Scientist: The target is an anti-sigma factor antagonist from an unclassified Streptomyces, possibly just one domain of it: MTSRPSAPKRLTTASRLIGQVTVLALTGAIDHDSVGHFAQGLAAIQGPAPKRIVVDFTQVTFMDSTGINVLVSTYRALQGSDGWIRVAGAAEGVLRVIQIVGVDTVIPCYSALEQALEA

The starting nanobody, numbered sequentially along its chain, is: QVQLQESGGGLVQAGGSLRLSCAASGHTSSVYTYGWFRQAPGKEREFVGAINDVVGRTSYADSVKDRFTISRDNAKNTVYLEMNNLKPEDTAVYYCAALEEFSLSAPSPEQYSYWGQGTQVTVSS

Predicted structure:
């Protein structure tokens, strides 16, 4: 019996609920080829309004501008409600991408998941 | 579908000031950047400046830097172009444009999906 090898995913997502906040944990690289998985993870979040989302970037190794587009799109979708989106645990290189474009002025970024949850 | 309508154009003496408005309607939540362009007779459409509708950052063409200011009023879905110290070479039809993609630098007309009809600005000497 032979098993067919599957291609490794560049990005995987997992969500969990902590209190009223959904944590979406990302693992891997966010780029043109993988950003669909990021967008799908956000779109799959269920629950009553207002949605409260922490995106856990602790295991994100790289992000380009396509990831910025997903963050901004989610932020815009939550406007007009009491919901919010926050980023936690982004490494220096990824955080710099977010800061250079100024997205951190509208999507708060925290160094640790606990800080994003408690803010 | 985003609709854009410019207003506020007119005749002004050199050295004067004018404020243009761009009212946006329709699916404006999808717009990330508003741009201002202008076209003088016999010339190509030229970038004037842009504002990123998410983070509020602005950029300007060198020819208008320090004289023109772009701002927005999110509650009214309106973008403004304040033009000071106007010169005869600023005479043109001014166009508002909208871009549904996040970008901090969008100086090319080809980047923009939606355009207004334009408003005439004439600067007399």
């Amino acid at each position: 019996m032979t098993s067919r090898p599957s291609a490794p995913k560049r990005l995987t997502t997992a969500s969990r609920l902590i209190g009223q906040v959904t944590v979406l944990a990302l693992t891997g690289a966010i780029d043109h080829d993988s950003v669909g998985h990021f967008a799908q993870g956000l779109a799959a979040i269920q629950g009553p309004a207002p949605k409260r989302i922490v995106v856990d970037f602790t295991q994100v190794t790289f992000m380009d501008s396509t990831g910025i587009n997903v963050l901004v799109s989610t932020y815009r979708a939550l406007q007009g409600s009491d919901g919010w989106i926050r980023v936690a645990g982004a490494a220096e290189g990824v955080l710099r991408v977010i800061q250079i474009v100024g997205v951190d002025t509208v999507i708060p970024c925290y160094s640790a998941l606990e800080q994003a949850l408690e803010a | 579908q985003v609709q854009l309508q410019e207003s506020g154009g007119g005749l002004v003496q050199a050295g004067g000031s004018l404020r243009l408005s761009c009212a946006a309607s329709g699916h404006t939540s999808s717009v990330y950047t508003y741009g201002w362009f202008r076209q003088a007779p016999g010339k190509e459409r030229e970038f004037v400046g842009a504002i990123n509708d998410v983070v509020g950052r602005t950029s300007y063409a060198d020819s208008v830097k320090d004289r023109f200011t772009i701002s927005r009023d999110n509650a009214k879905n309106t973008v403004y172009l304040e033009m000071n110290n106007l010169k005869p070479e600023d005479t043109a039809v001014y166009y508002c444009a909208a871009l549904e993609e996040f970008s901090l630098s969008a100086p090319s007309p080809e980047q923009y999906s939606y355009w207004g009809q334009g408003t005439q600005v004439t600067v007399s000497s």

Colleague: Every structure and binding outcome here is predicted rather than measured.

Scientist: The first step pairs Y32L in the binder's CDR1 with V55I in CDR2. Y32 rests against the target's V72 and R76, and V55 against its G102 and V103. What happens?

Colleague: Computed binding goes up, and this design becomes the reference. L32 keeps the contact with R76, and I55 the one with G102. Elsewhere, the binder's F102 gains a backbone hydrogen bond to the target's N69, while its S29 loses one to R76. The loops may settle a little differently, but neither substitution can be credited alone.

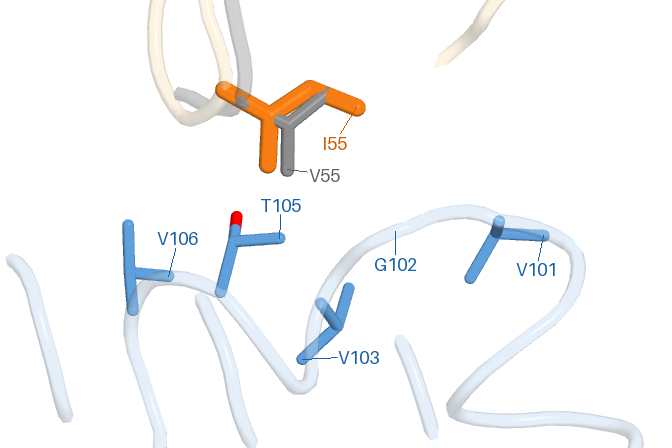
V55I beside target residues V101, G102, V103, T105 and V106, with the old side chain gray, the new one orange and the target blue. Here and below, any dashes link polar atoms that lie close in one sampled model; the text counts only contacts that most of the models share.

Scientist: What about I55Y, where the isoleucine lies against the target's G102?

Colleague: Computed binding goes down sharply, so I55 stays. The binder no longer has a reliable placement on the target. Glycine lets a neighbor come very close to the backbone, and a tyrosine ring is probably too bulky for such a close approach.

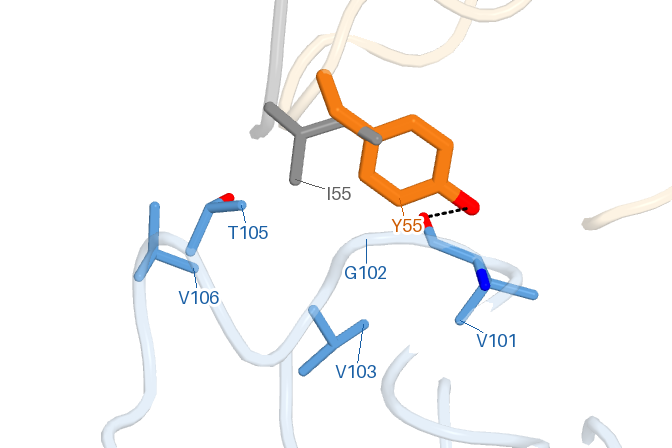
I55Y with target residues V101, G102, V103, T105 and V106.

Scientist: In CDR1, L32 leans on the target's R76. How does L32V fare?

Colleague: It brings a large drop in computed binding, and L32 is kept. Valine only grazes the target's V72 and loses the packing on R76, although the binder's S29 recovers its hydrogen bond there. Tyrosine and leucine both reach the arginine, so valine is probably too short.

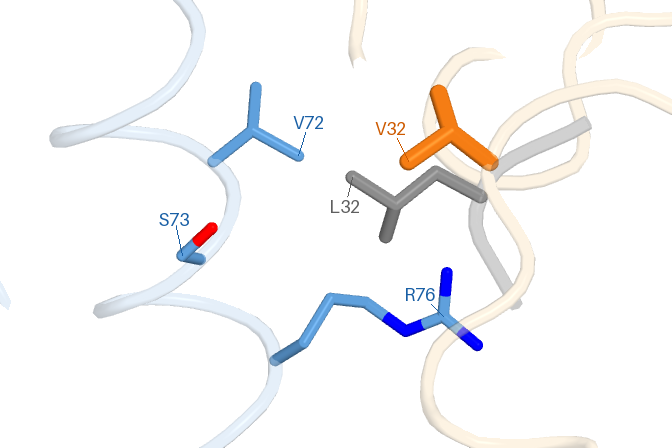
L32V with target residues V72, S73 and R76.

Scientist: And I55P, again replacing the isoleucine that sits on the target's G102?

Colleague: Computed binding goes down steeply, with no dependable model of the complex, and the reference stands. Proline restricts the backbone and removes its amide hydrogen, which may distort CDR2. Of the residues tried here, only valine and isoleucine appear in well-placed binders.

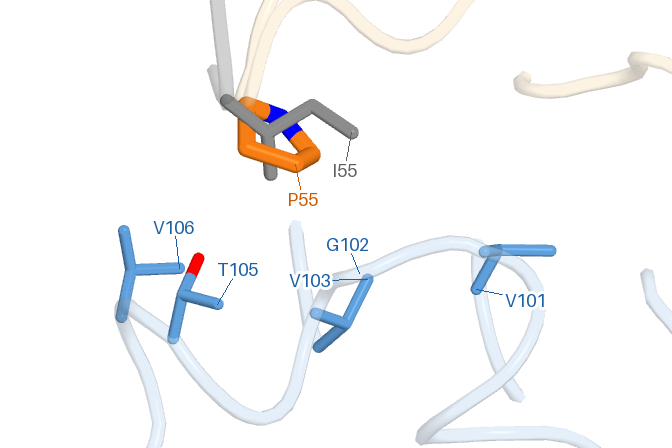
I55P with target residues V101, G102, V103, T105 and V106.

Scientist: In CDR3, the binder's F102 nestles against the target's I68, V72, V101 and V103, and has that backbone hydrogen bond to N69. What does F102Y do?

Colleague: Computed binding goes up, making this the new reference. Tyrosine keeps all those contacts and adds a hydrogen bond to the backbone of the target's V101. The likely advantage is that the ring still covers the hydrophobic patch while the added hydroxyl finds a polar partner at its edge.

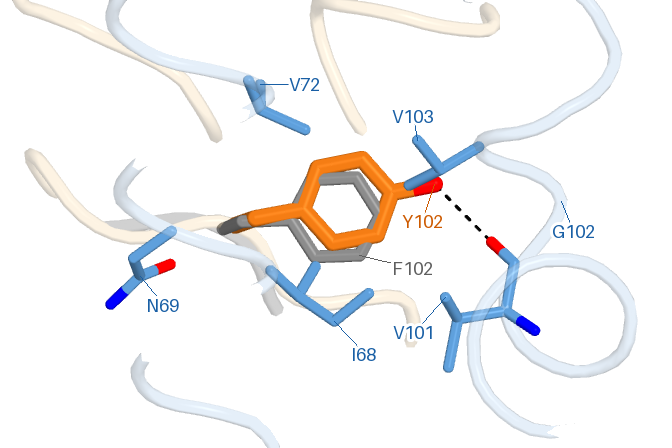
F102Y with target residues I68, N69, V72, V101, G102 and V103.

Scientist: Next, E101L with Y102T. The binder's E101 just brushes the target's N69, while Y102 covers the hydrophobic patch and bonds to N69 and V101.

Colleague: That sends computed binding far down, and neither substitution is kept. The binder's position becomes uncertain. Threonine is probably too small to replace the ring, though the leucine could also contribute.

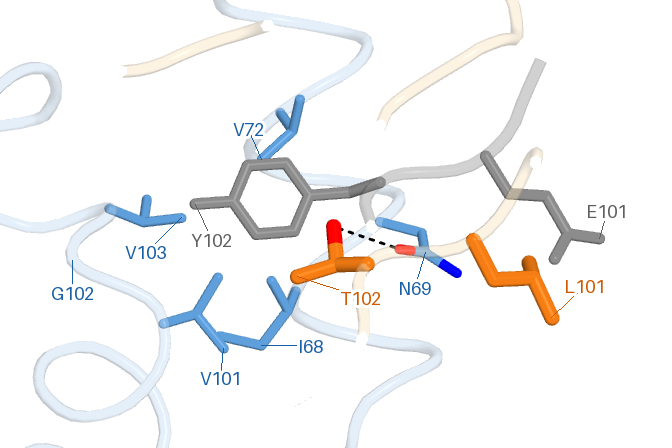
Y102T and E101L with target residues I68, N69, V72, V101, G102 and V103.

Scientist: Suppose Y102T comes with E101Q instead, replacing the same ring on the patch and the same light touch on the target's N69?

Colleague: Again computed binding goes down heavily, with no trustworthy placement, so the reference holds. Glutamine preserves glutamate's shape far better than leucine does, which points toward the shared threonine. Both variants also remove a negative charge, however, so that remains an inference.

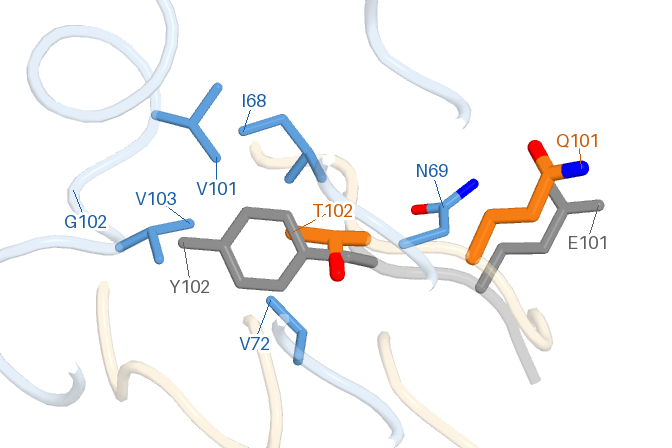
Y102T and E101Q with target residues I68, N69, V72, V101, G102 and V103.

Scientist: How about L32G with Y102W? In the current reference, L32 touches both V72 and R76 of the target, and Y102 sits on the patch that includes V72.

Colleague: The pair takes computed binding down a long way and is set aside. No convincing complex emerges. Glycine removes the side chain at 32, where even shortening it was costly. Tryptophan may be too large at 102, but this pairing cannot tell us.

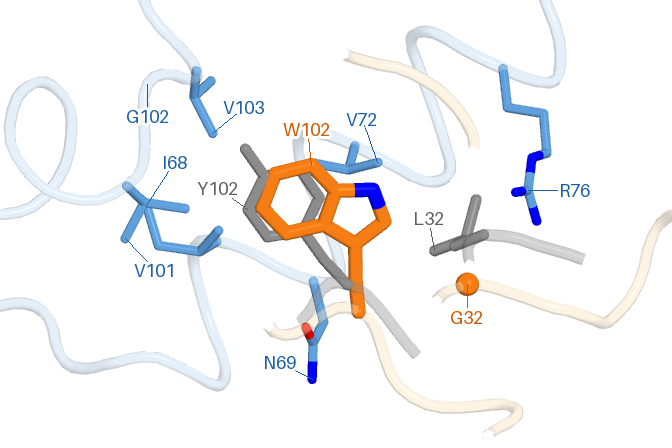
Y102W and L32G with target residues I68, N69, V72, R76, V101, G102 and V103.

Scientist: In CDR2, D53 forms a salt bridge with the target's R76, and R57 only skims its I100 and G102. What comes of D53G with R57K?

Colleague: Computed binding goes down, so D53 and R57 remain. G53 hardly meets R76, and K57 makes no consistent contact with the target. Losing the charge pair seems the likelier cause, since R57 touched so little, but the two are not separated.

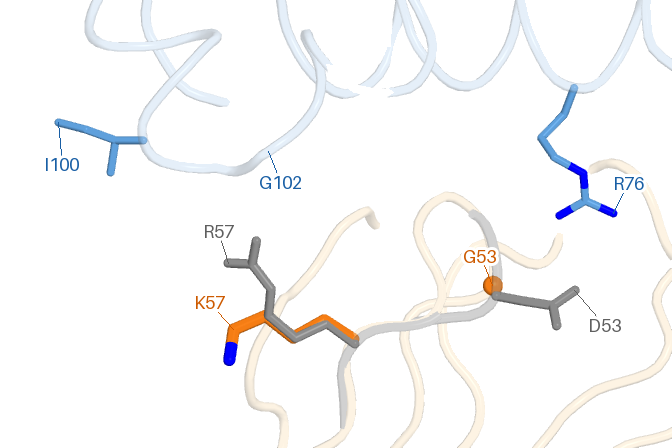
D53G and R57K with target residues R76, I100 and G102.

Scientist: Then L32Q with Y102G, changing the leucine on the target's V72 and R76 and the tyrosine on its hydrophobic patch?

Colleague: There is a steep fall in computed binding, and the reference is unchanged. The binder has no settled position. Glycine leaves nothing to cover the patch, and glutamine brings a polar group toward V72, so either could be responsible.

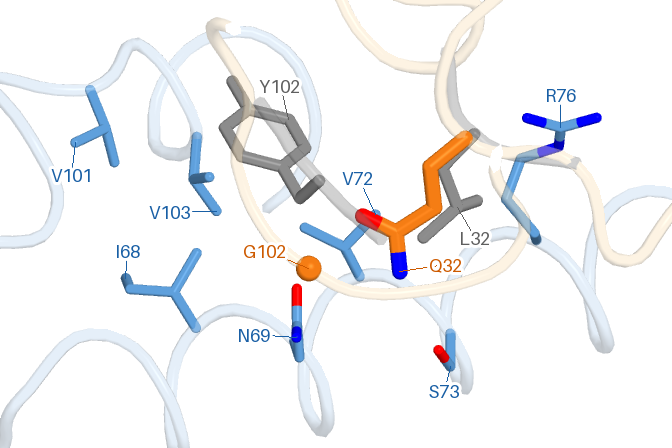
Y102G and L32Q, laid onto the earlier design's pose, with target residues I68, N69, V72, S73, R76, V101 and V103.

Scientist: What of D53T with Y102F? D53 pairs with the target's R76, and Y102 has its ring on the patch and its bonds to N69 and V101.

Colleague: Computed binding goes down by a wide margin, and both are dropped. T53 still touches R76 and hydrogen-bonds to it, but has no charge. F102 retains everything except the bond to V101. Phenylalanine served in an earlier reference, so a loss this large suggests that a neutral hydrogen bond is a poor replacement for the salt bridge.

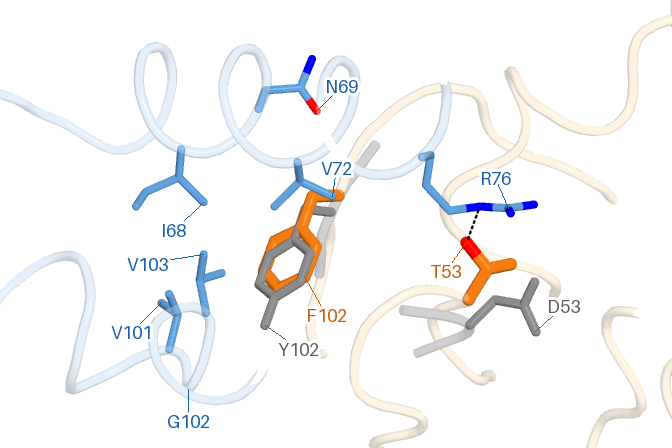
Y102F and D53T with target residues I68, N69, V72, R76, V101, G102 and V103.

Scientist: Now V54P in CDR2 with L104Y in CDR3. V54 lies against the target's V72 and Y75, and L104 against its V101.

Colleague: With these, computed binding goes far down, leaving the reference in place. The model cannot seat the binder with confidence. Proline might bend CDR2 away from the helix, or tyrosine might crowd V101. Neither is tested alone.

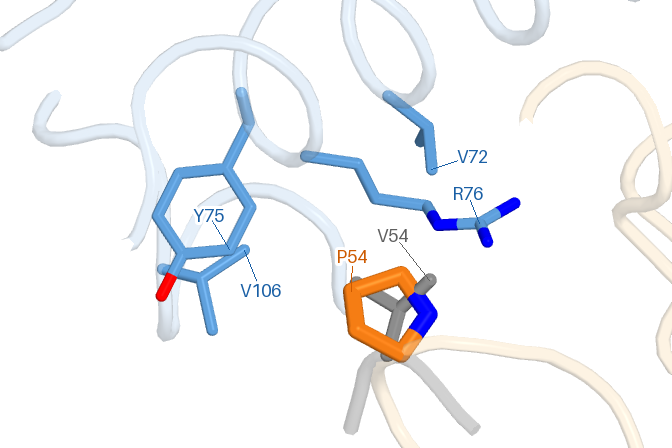
V54P with target residues V72, Y75, R76 and V106.

Scientist: And E101G with Y102F? The glutamate has only its faint contact with the target's N69, beside the tyrosine that covers the patch and bonds to V101.

Colleague: Computed binding goes down markedly, so neither is carried forward. G101 still grazes N69, F102 lacks the bond to V101, and the binder's R57 regains a hydrogen bond to the backbone of the target's I100. These contacts don't explain so large a drop. Glycine may loosen CDR3 right beside its main contact.

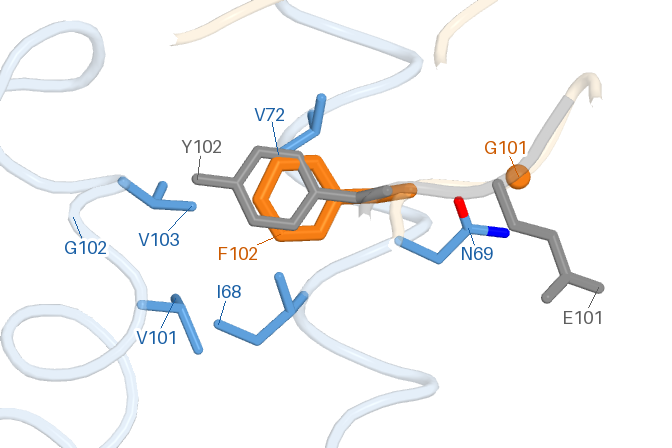
Y102F and E101G with target residues I68, N69, V72, V101, G102 and V103.

Scientist: Consider R57Y with Y102Q. R57 lightly touches the target's I100 and G102, while the binder's Y102 spans I68, V72, V101 and V103.

Colleague: A large fall in computed binding follows, with no reliable pose, and the reference stays. Glutamine can form hydrogen bonds but lacks a broad hydrophobic face, which fits the other variants without a ring at 102. The share due to R57Y is unknown.

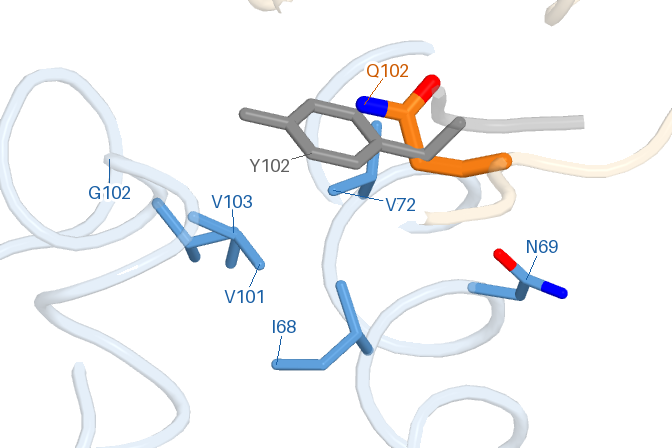
Y102Q with target residues I68, N69, V72, V101, G102 and V103.

Scientist: What about V31I in CDR1 with E100V in CDR3? V31 makes a backbone hydrogen bond to the target's R76, and the binder's E100 has no lasting contact with the target.

Colleague: Computed binding goes up, and both substitutions enter the reference. I31 keeps the hydrogen bond and V100 still stays clear of the target, so the contacts offer no explanation. One or both may help the loops hold their shape.

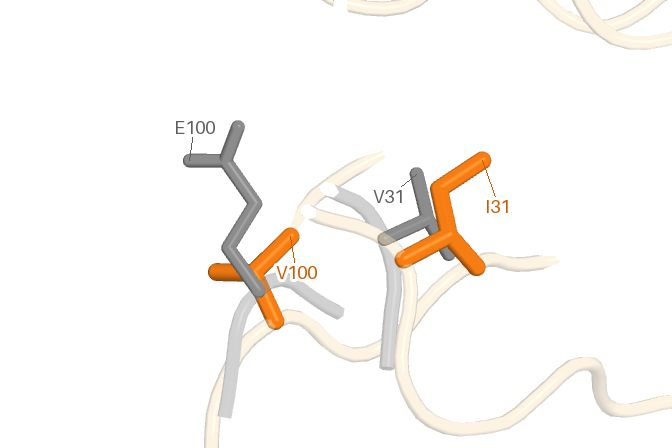
V31I and E100V, with no target residue close enough to be drawn.

Scientist: Which design is best overall?

Colleague: That one, carrying V31I, Y32L, V55I, E100V and F102Y. Its interface is confidently modelled, and its computed binding is far above the start's. Its sequence is: QVQLQESGGGLVQAGGSLRLSCAASGHTSSILTYGWFRQAPGKEREFVGAINDVIGRTSYADSVKDRFTISRDNAKNTVYLEMNNLKPEDTAVYYCAALVEYSLSAPSPEQYSYWGQGTQVTVSS

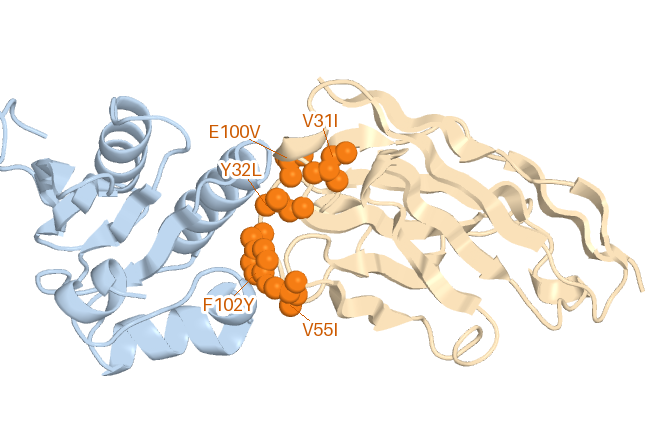
The whole final complex, with the target pale blue, the binder pale orange and side chains that differ from the start as orange spheres.

Scientist: So what does this target want from a binder?

Colleague: The predictions favor covering its mostly helical, hydrophobic face while pairing with R76. At binder position 102 they prefer tyrosine, with its ring on the target's I68, V72, V101 and V103 and hydrogen bonds to N69 and the V101 backbone. The binder's V54 and L104 extend that cover, though alternatives there are barely explored.

Around the target's R76, they favor aspartate at binder position 53 for the salt bridge, a side chain with leucine's reach at 32, and a backbone hydrogen bond from 31. The binder's framework R72 also lies near R76, a possible repulsion that no step tests.

The predictions argue against tyrosine or proline at binder position 55 and against shortening 32. From paired substitutions, and so less certainly, they also argue against removing the charge at 53, placing glycine at 101 or giving up the aromatic ring at 102.